# A nanobody against BolA-like protein 2: design review

The target is BolA-like protein 2 from placental mammals. The site combines a helical surface with the edge of a neighbouring strand, and the binder is a 123-residue nanobody (VHH).

Target sequence: MELSSDYLREKLQRGLEAEHVEVEDTTLNRCATSFRVLVVSAKFEGKPLLQRHRLVNECLAEELPHIHAFEQKTLTPEQWTRERRK

Starting nanobody: EVQLLESGGGEVQPGGSLRLSCAASGFTLSDEFNSWYRQAPGKQREWVSTITYSGSTYYAESVKGRFTISRDNAKNTLYLQMSSLRAEDTAVYYCATIKLDTYGGRAAGPIYWGQGTLVTVKP

The two are predicted to dock like this:
């Protein structure tokens, strides 16, 4: 299975109807596949952090067994708006 | 105490079938991803199948169409129905549960492992 940042971004966008997705390949020496993702979706509204993470995990269930390290940040659209203010 | 106990392994002829079971205690299987892995002699452990929180199922290419993962939430038990078995399926099969909320990202391998059950497909 070929895993790329673009592949993961597109799958998260479709699967979670995400307003915004950022995917960073965090593989340090190209020996272990690792990613960090930011997902902004209205589907996270009203959900505690664990439930948001479960939605992301469910969306990427086929990919996760092949990813060594996976870090996620899950925001509602309102939270994303607040974070973009400086 | 968290435990995963596999059973159902044995010897079978090529083309035969076996059903593996994994009884869980100390936690609820449906709160986590549950997987089967296998390790053939002299080889690295490989992923076989996963069932998710919602019951969606995924399979390694080498077993698609031959193996079926399932979970009985009332019995807190995970299953692997294996059909059309081949010599290359000979391995120790491990039940594993991934507790993703306990290690943020994915660390190497699932957190909880069973002791394994041996499946031997005779040539």
């Amino acid at each position: 299975m070929e895993l790329s940042s673009d592949y993961l971004r597109e799958k998260l966008q479709r699967g979670l109807e995400a307003e915004h997705v950022e995917v960073e390949d965090t593989t340090l020496n190209r020996c272990a596949t690792s990613f960090r993702v930011l997902v902004v979706s209205a589907k996270f509204e009203g959900k505690p952090l664990l439930q948001r993470h479960r939605l992301v995990n469910e969306c990427l269930a086929e990919e996760l067994p092949h990813i060594h390290a996976f870090e996620q940040k899950t925001l509602t659209p309102e939270q994303w708006t607040r974070e973009r203010r400086k | 105490e968290v435990q995963l106990l596999e059973s159902g392994g044995g010897e079978v002829q090529p083309g035969g079938s076996l059903r593996l079971s994994c009884a869980a205690s100390g936690f609820t299987l449906s709160d986590e991803f549950n997987s089967w892995y296998r390790q053939a002699p002299g080889k690295q452990r490989e992923w076989v199948s996963t069932i998710t929180y919602s019951g969606s199922t995924y399979y390694a290419e080498s077993v698609k169409g031959r193996f079926t993962i399932s979970r009985d939430n009332a019995k807190n038990t995970l299953y692997l129905q294996m059909s059309s078995l081949r010599a290359e399926d000979t391995a120790v099969y491990y039940c594993a549960t991934i507790k993703l909320d306990t290690y943020g990202g994915r660390a190497a391998g699932p957190i909880y492992w069973g002791q394994g059950t041996l499946v031997t497909v005779k040539p």

Residues are numbered sequentially along each chain, not by an antibody scheme. All structures and changes in binding described here are predictions, with no measurement behind them.

At the start, the nanobody's CDR1 and CDR2 lie against target Arg54, Asn57, Glu58, Ala61 and Glu62. Framework Trp47 covers target Pro65 and His66, while CDR3 reaches the target strand at Phe70. Each round makes substitutions in the incumbent, the highest-ranked design so far, and is compared with it.

## CDR3 at the strand edge

Round 1 tries Gly105Tyr, which ranks about level with the starting design and is not kept. The glycine makes a backbone hydrogen bond with target Phe70, whereas the tyrosine finds no lasting partner. Binder Ala108 gains a contact with target His68, which may offset the loss.

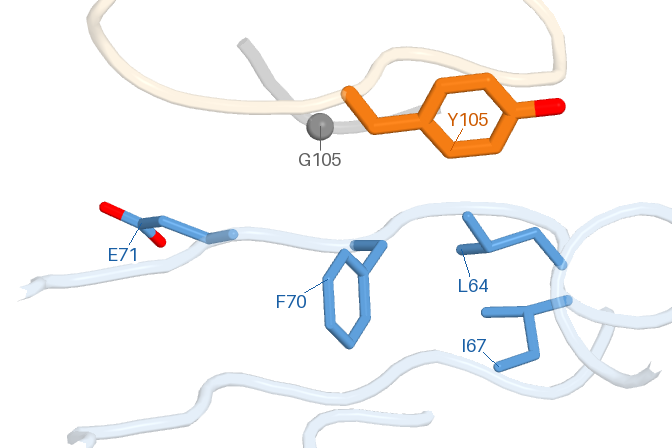
Gly105Tyr, with the old residue in gray, the new side chain in orange and target Leu64, Ile67, Phe70 and Glu71 in blue. Each close-up shows one of several predicted models, with close polar atoms joined by dashes; the text counts only contacts that most of the models share.

In round 2, Gly105Asn also leaves the ranking essentially unchanged. The asparagine trades the bond with target Phe70 for one to the backbone of Gln72 and rests against Glu71. Other binder residues gain contacts with target His53, Leu64 and His68, while binder Leu100 leaves target Asn57. The contacts shift without net benefit, and the incumbent stays.

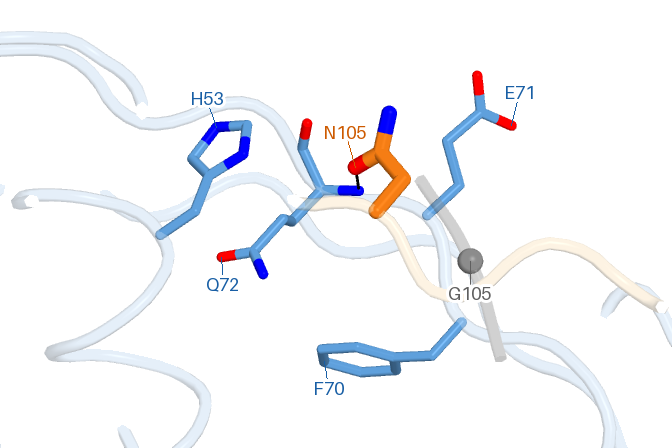
Gly105Asn beside target His53, Phe70, Glu71 and Gln72.

## CDR2 and CDR1 on the helical surface

Tyr53Lys, in round 3, ranks far lower. Binder Tyr53 lies against target Arg54 and hydrogen-bonds to Asn57; with lysine, the complex cannot be modelled reliably. A plausible reason is that lysine removes the flat ring and brings a positive charge next to the arginine.

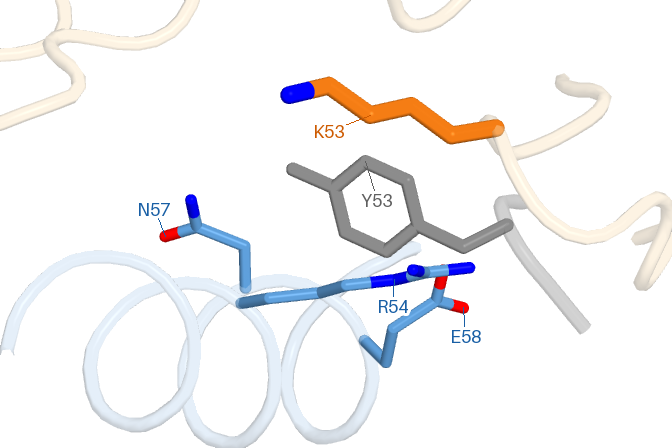
Tyr53Lys with target Arg54, Asn57 and Glu58.

Round 4 combines Tyr53Phe + Tyr58Thr and ranks far below the incumbent. The binder loses the hydroxyl at position 53 and the ring at position 58 that covers target Ala61 and Glu62. No dependable pose emerges, and the cost cannot be divided between the two substitutions.

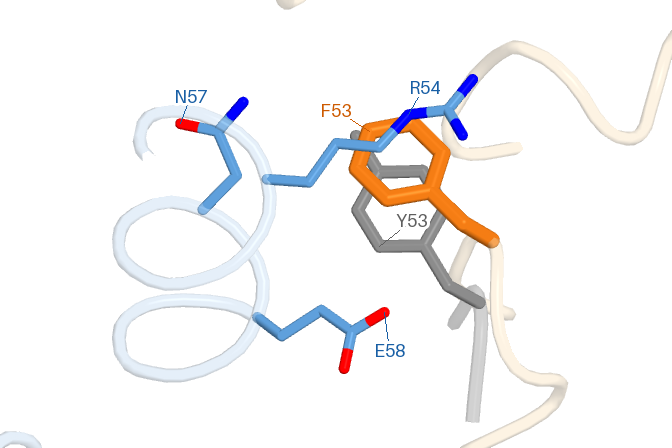
Tyr53Phe near target Arg54, Asn57 and Glu58.

With Tyr53Lys + Tyr58Asn, round 5 likewise ranks far lower. Both CDR2 rings are gone, and the nanobody's placement is uncertain. Since Tyr53Lys causes a large drop alone, this says little about the asparagine.

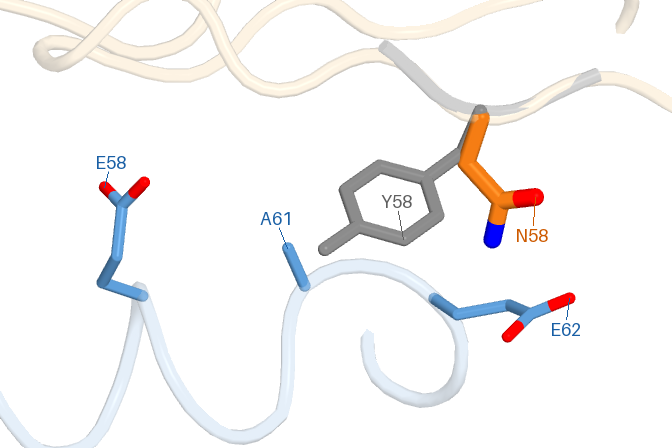
Tyr58Asn, with the variant laid onto the earlier design's pose, beside target Glu58, Ala61 and Glu62.

Round 6, Tyr53Phe + Gly105Ala, ranks lower. The phenylalanine still touches target Arg54 and Asn57 but cannot make the hydrogen bond to Asn57. The alanine loses the bond with target Phe70 and only grazes Glu71. Because binder position 105 tolerates two other replacements, the missing hydroxyl is the likelier cause, though it is not tested alone.

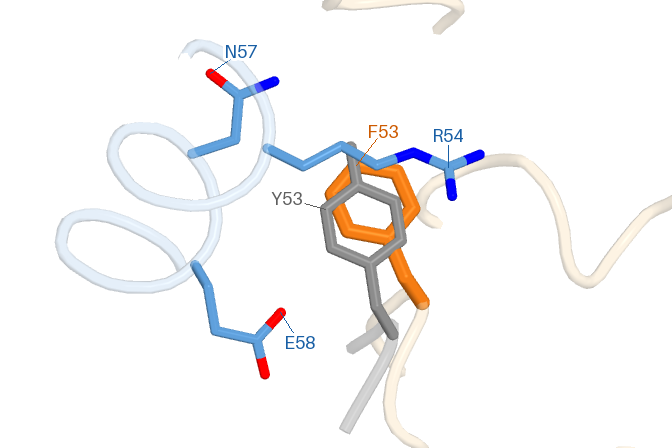
Tyr53Phe shown with target Arg54, Asn57 and Glu58.

In round 7, Phe33Ile ranks higher and replaces the starting design as incumbent. Isoleucine touches the same target residues as phenylalanine, Asn57 and Ala61. The differences lie elsewhere: binder Tyr53 and Ser54 gain packing and a backbone hydrogen bond, respectively, with target Glu58, and binder Leu100 moves from target Asn57 to Leu50. The smaller hydrophobic side chain may let the neighbouring loops settle more closely on the helix.

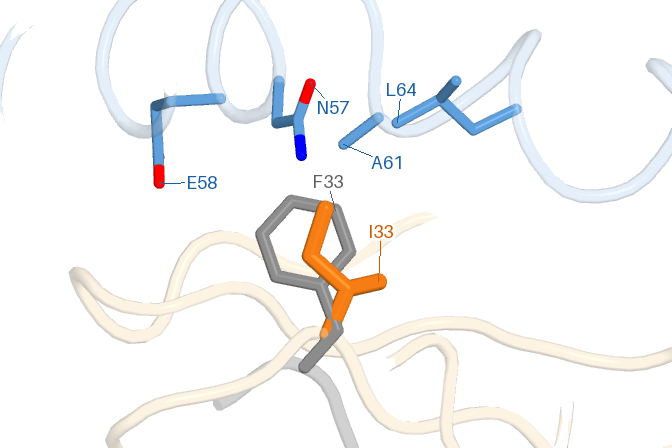
Phe33Ile among target Asn57, Glu58, Ala61 and Leu64.

## The loops across strand and helix

Ala108Thr, in round 8, makes no appreciable difference to the ranking and is set aside. Both alanine and threonine only brush target Phe70, so the added hydroxyl and methyl groups appear to have little to engage.

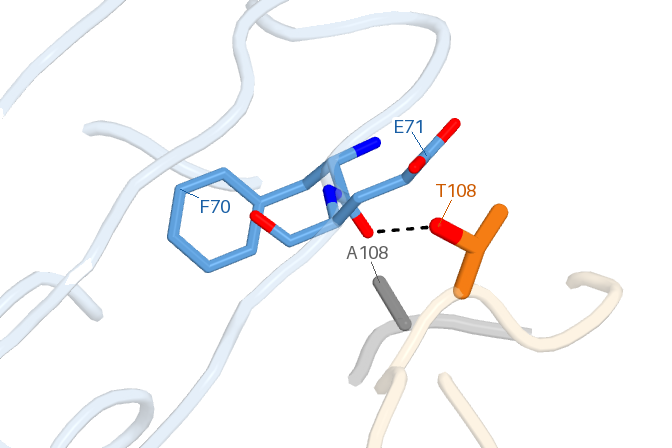
Ala108Thr next to target Phe70 and Glu71.

Round 9 pairs Tyr53His + Ala107Ser, and the variant ranks far lower. Histidine keeps the contact with target Arg54 but loses Asn57 and Glu58, and binder Ser54 loses its backbone bond to that glutamate. Binder Ser107 exchanges packing against target Gln72 for a backbone bond with Phe70. The thinner CDR2 contact fits the earlier results at position 53, although the serine may contribute.

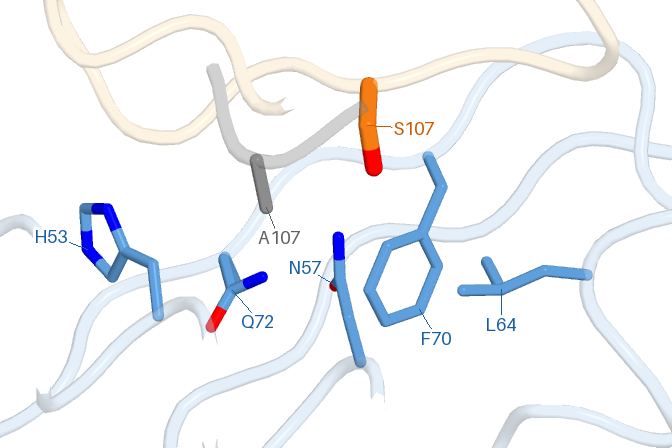
Ala107Ser with target His53, Asn57, Leu64, Phe70 and Gln72.

Round 10 tests Tyr58Asn alone, and it ranks far below the incumbent. The asparagine hydrogen-bonds to target Glu62, where the tyrosine lies across both Ala61 and Glu62. The contacts with target Glu58 gained in round 7 also disappear. A polar bond that competes with water seems a poor exchange for a broad ring that may help seat all of CDR2.

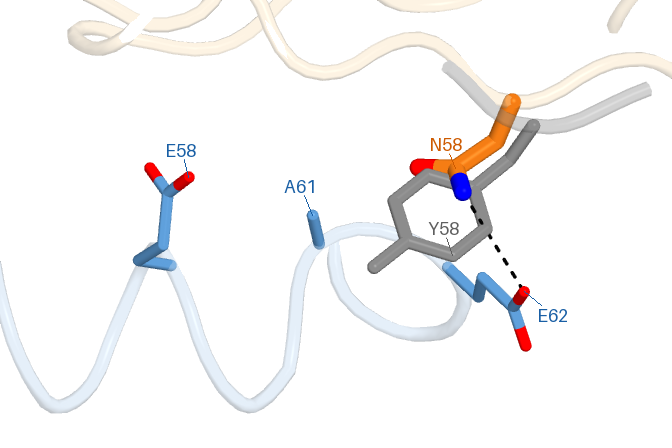
Tyr58Asn beside target Glu58, Ala61 and Glu62.

Ser35Val + Ala107Gly ranks higher in round 11, and both substitutions join Phe33Ile in the incumbent. Valine packs against target Pro65, which serine scarcely reaches, and binder Ile98 now meets that proline too. Binder Gly107 gives up target Gln72 for a backbone hydrogen bond to Asn57, while binder Ala108 settles against target Phe70. Better nonpolar cover of the proline and a more flexible CDR3 are both plausible causes, and this round does not separate them.

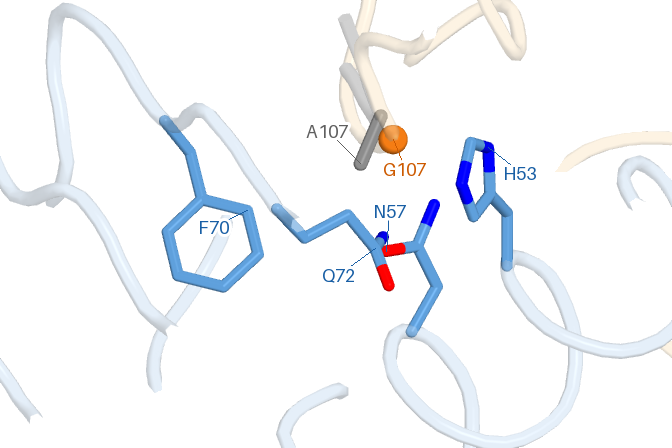
Ala107Gly near target His53, Asn57, Phe70 and Gln72.

In round 12, Ile33Trp + Arg106Asn ranks far lower. In the incumbent, Ile33 sits against target Asn57 and Ala61, and Arg106 forms a salt bridge with target Glu71 and a backbone bond to His53. The variant has no trustworthy pose, so crowding by tryptophan and loss of the charge pair remain conjectures.

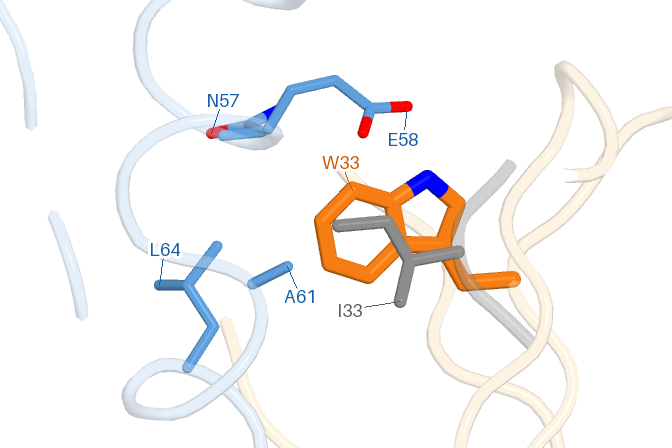
Ile33Trp among target Asn57, Glu58, Ala61 and Leu64.

Round 13 repeats Ala108Thr on the newer incumbent, and again the two rank about equally. Threonine keeps the alanine's packing against target Phe70 and adds a hydrogen bond to its backbone. That bond may only repay the cost of taking the hydroxyl out of water. Alanine stays.

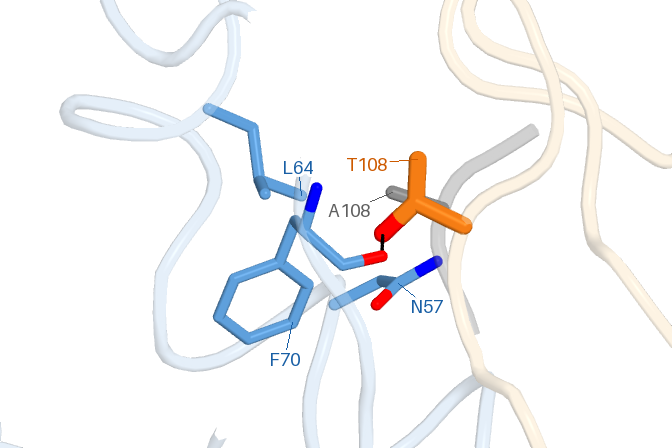
Ala108Thr with target Asn57, Leu64 and Phe70.

## Along the helical surface to target Pro65

Ile98Trp + Asp101Asn, in round 14, ranks far below the incumbent. Binder Ile98 touches target Leu64 and Pro65, but tryptophan retains only Leu64. Binder position 101 remains marginal, near target His53, with either residue. Contacts from binder Ile33, Gly107 and Ala108 are also lost, suggesting that the bulky ring displaces its neighbours, though removing the aspartate's charge may matter too.

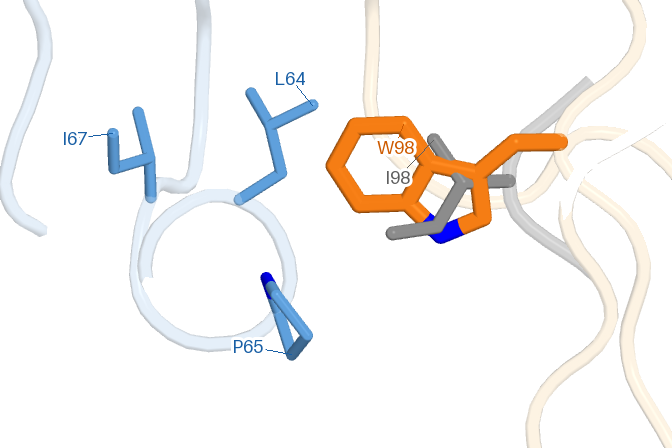
Ile98Trp beside target Leu64, Pro65 and Ile67.

Round 15 returns to Tyr53Lys, which once more ranks far lower. Here the tyrosine spans target Arg54, Asn57 and Glu58 and hydrogen-bonds to Asn57, while the lysine variant cannot be placed with confidence. The substitutions adopted since round 3 apparently do not make this tyrosine dispensable.

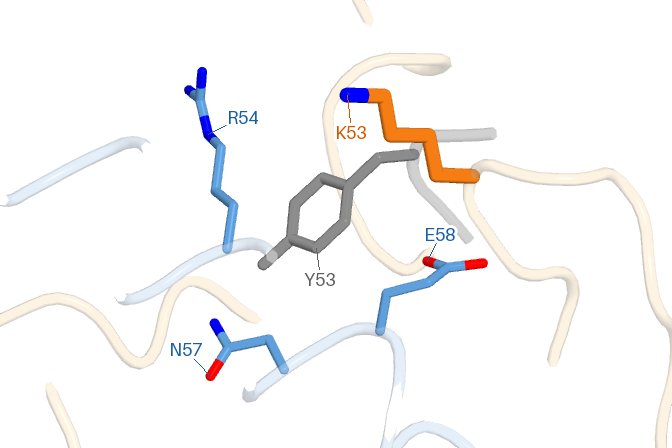
Tyr53Lys near target Arg54, Asn57 and Glu58.

With Val35Trp, round 16 falls far down the ranking. Valine fits against target Pro65, and tryptophan yields no reliable complex. The likely explanation is that the space beside the proline accepts a small side chain but not an indole ring.

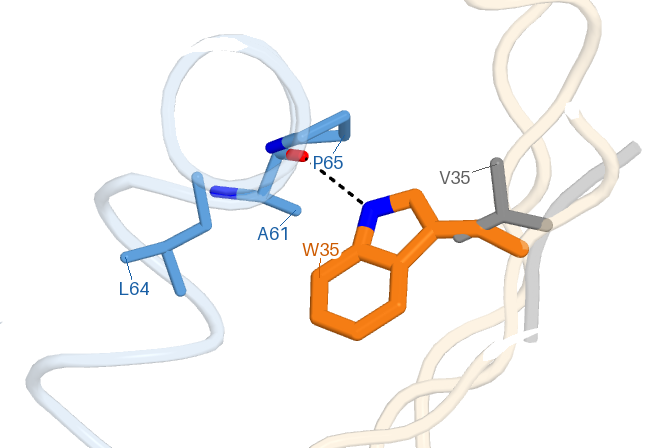
Val35Trp with target Ala61, Leu64 and Pro65.

## CDR3 between helix and strand

In round 17, Gly109Ser ranks higher and enters the incumbent. The glycine has no persistent contact, whereas serine links both parts of the site, hydrogen-bonding to target Asn57 and pairing backbones with Phe70. Binder Gly107 shifts from target Asn57 to the backbone of Gln72, and binder Thr102 gains a bond to target His53.

There are costs: binder Ala108 leaves target Phe70, and binder Arg106 loses its salt bridge with target Glu71 and approaches the similarly charged Lys73. The new hydrogen bonds appear to outweigh them.

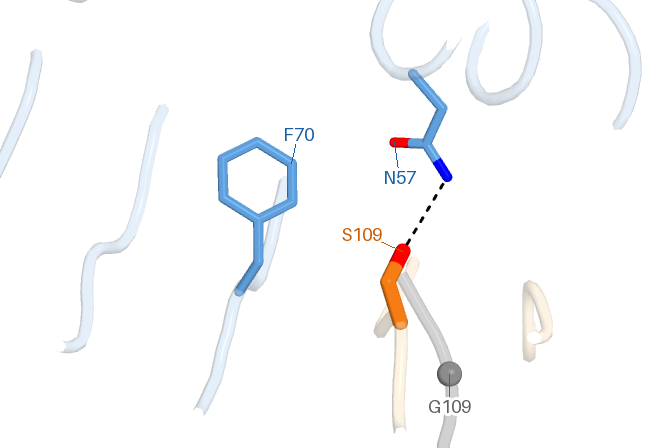
Gly109Ser with target Asn57 and Phe70.

Gly105Ile, in round 18, ranks on a par with the incumbent and is not adopted. The glycine only skims target Leu49, His53 and Lys73. Isoleucine makes firmer contact with that lysine, but binder Thr102 loses its packing against target Leu49, in what looks like an even trade.

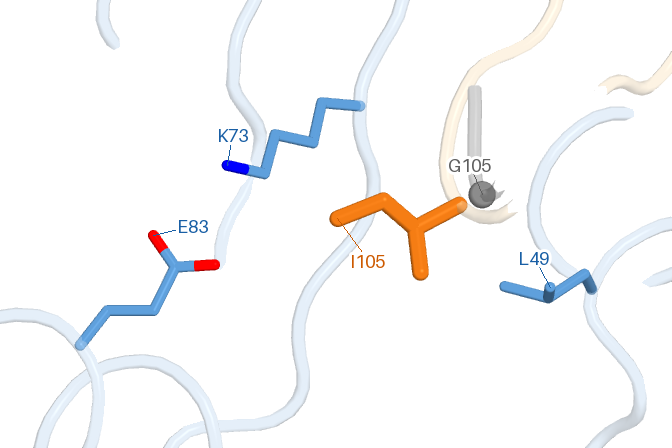
Gly105Ile near target Leu49, Lys73 and Glu83.

## The whole interface

The best design overall carries Phe33Ile + Ser35Val + Ala107Gly + Gly109Ser. It ranks far higher than the start, and its interface is predicted with confidence.

Final nanobody: EVQLLESGGGEVQPGGSLRLSCAASGFTLSDEINVWYRQAPGKQREWVSTITYSGSTYYAESVKGRFTISRDNAKNTLYLQMSSLRAEDTAVYYCATIKLDTYGGRGASPIYWGQGTLVTVKP

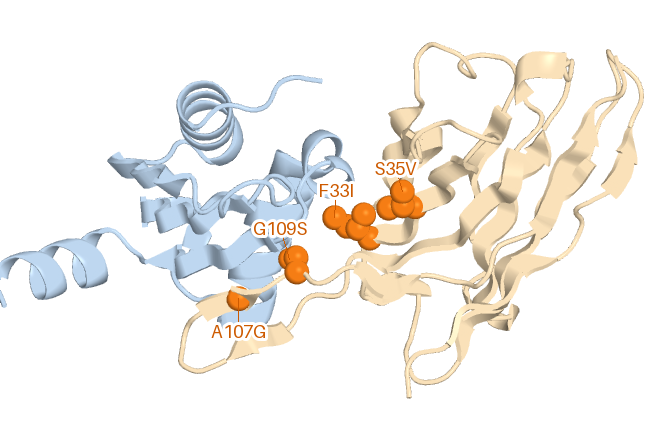
The final complex, with the target in pale blue, the binder in pale orange and side chains that differ from the start as orange spheres.

On the helical surface, the predictions favor two binder tyrosines: Tyr53, to lie against target Arg54 and bond to Asn57, and Tyr58, to cover target Ala61 and Glu62. Every variant that replaces either ranks lower. In the model, they are supported by binder Asp31, paired with target Arg54, and by binder Thr52 and Ser54, bonded to target Glu58, though no round tests these three.

Around target Asn57, Leu64 and Pro65, the predictions favor compact hydrophobic side chains, as in binder Ile33, Val35 and Ile98, with framework Tyr37 and Trp47 also covering the proline. Along the target strand, they favor a CDR3 that pairs its backbone with Phe70 and Gln72, using glycine at binder position 107 and a small hydrogen-bonding serine at 109. The evidence for Val35 and Gly107 as improvements is joint. Binder positions 105 and 108 accept the single substitutions tried without benefiting from them.

The predictions argue against lysine facing target Arg54, against exchanging a CDR2 ring for a small polar group, and against tryptophan at binder position 35 and, less certainly, at 33 and 98. An extra hydrogen bond alone is no assurance of stronger predicted binding. The favored binder adds its polar contacts while keeping both CDR2 tyrosines seated on the helix.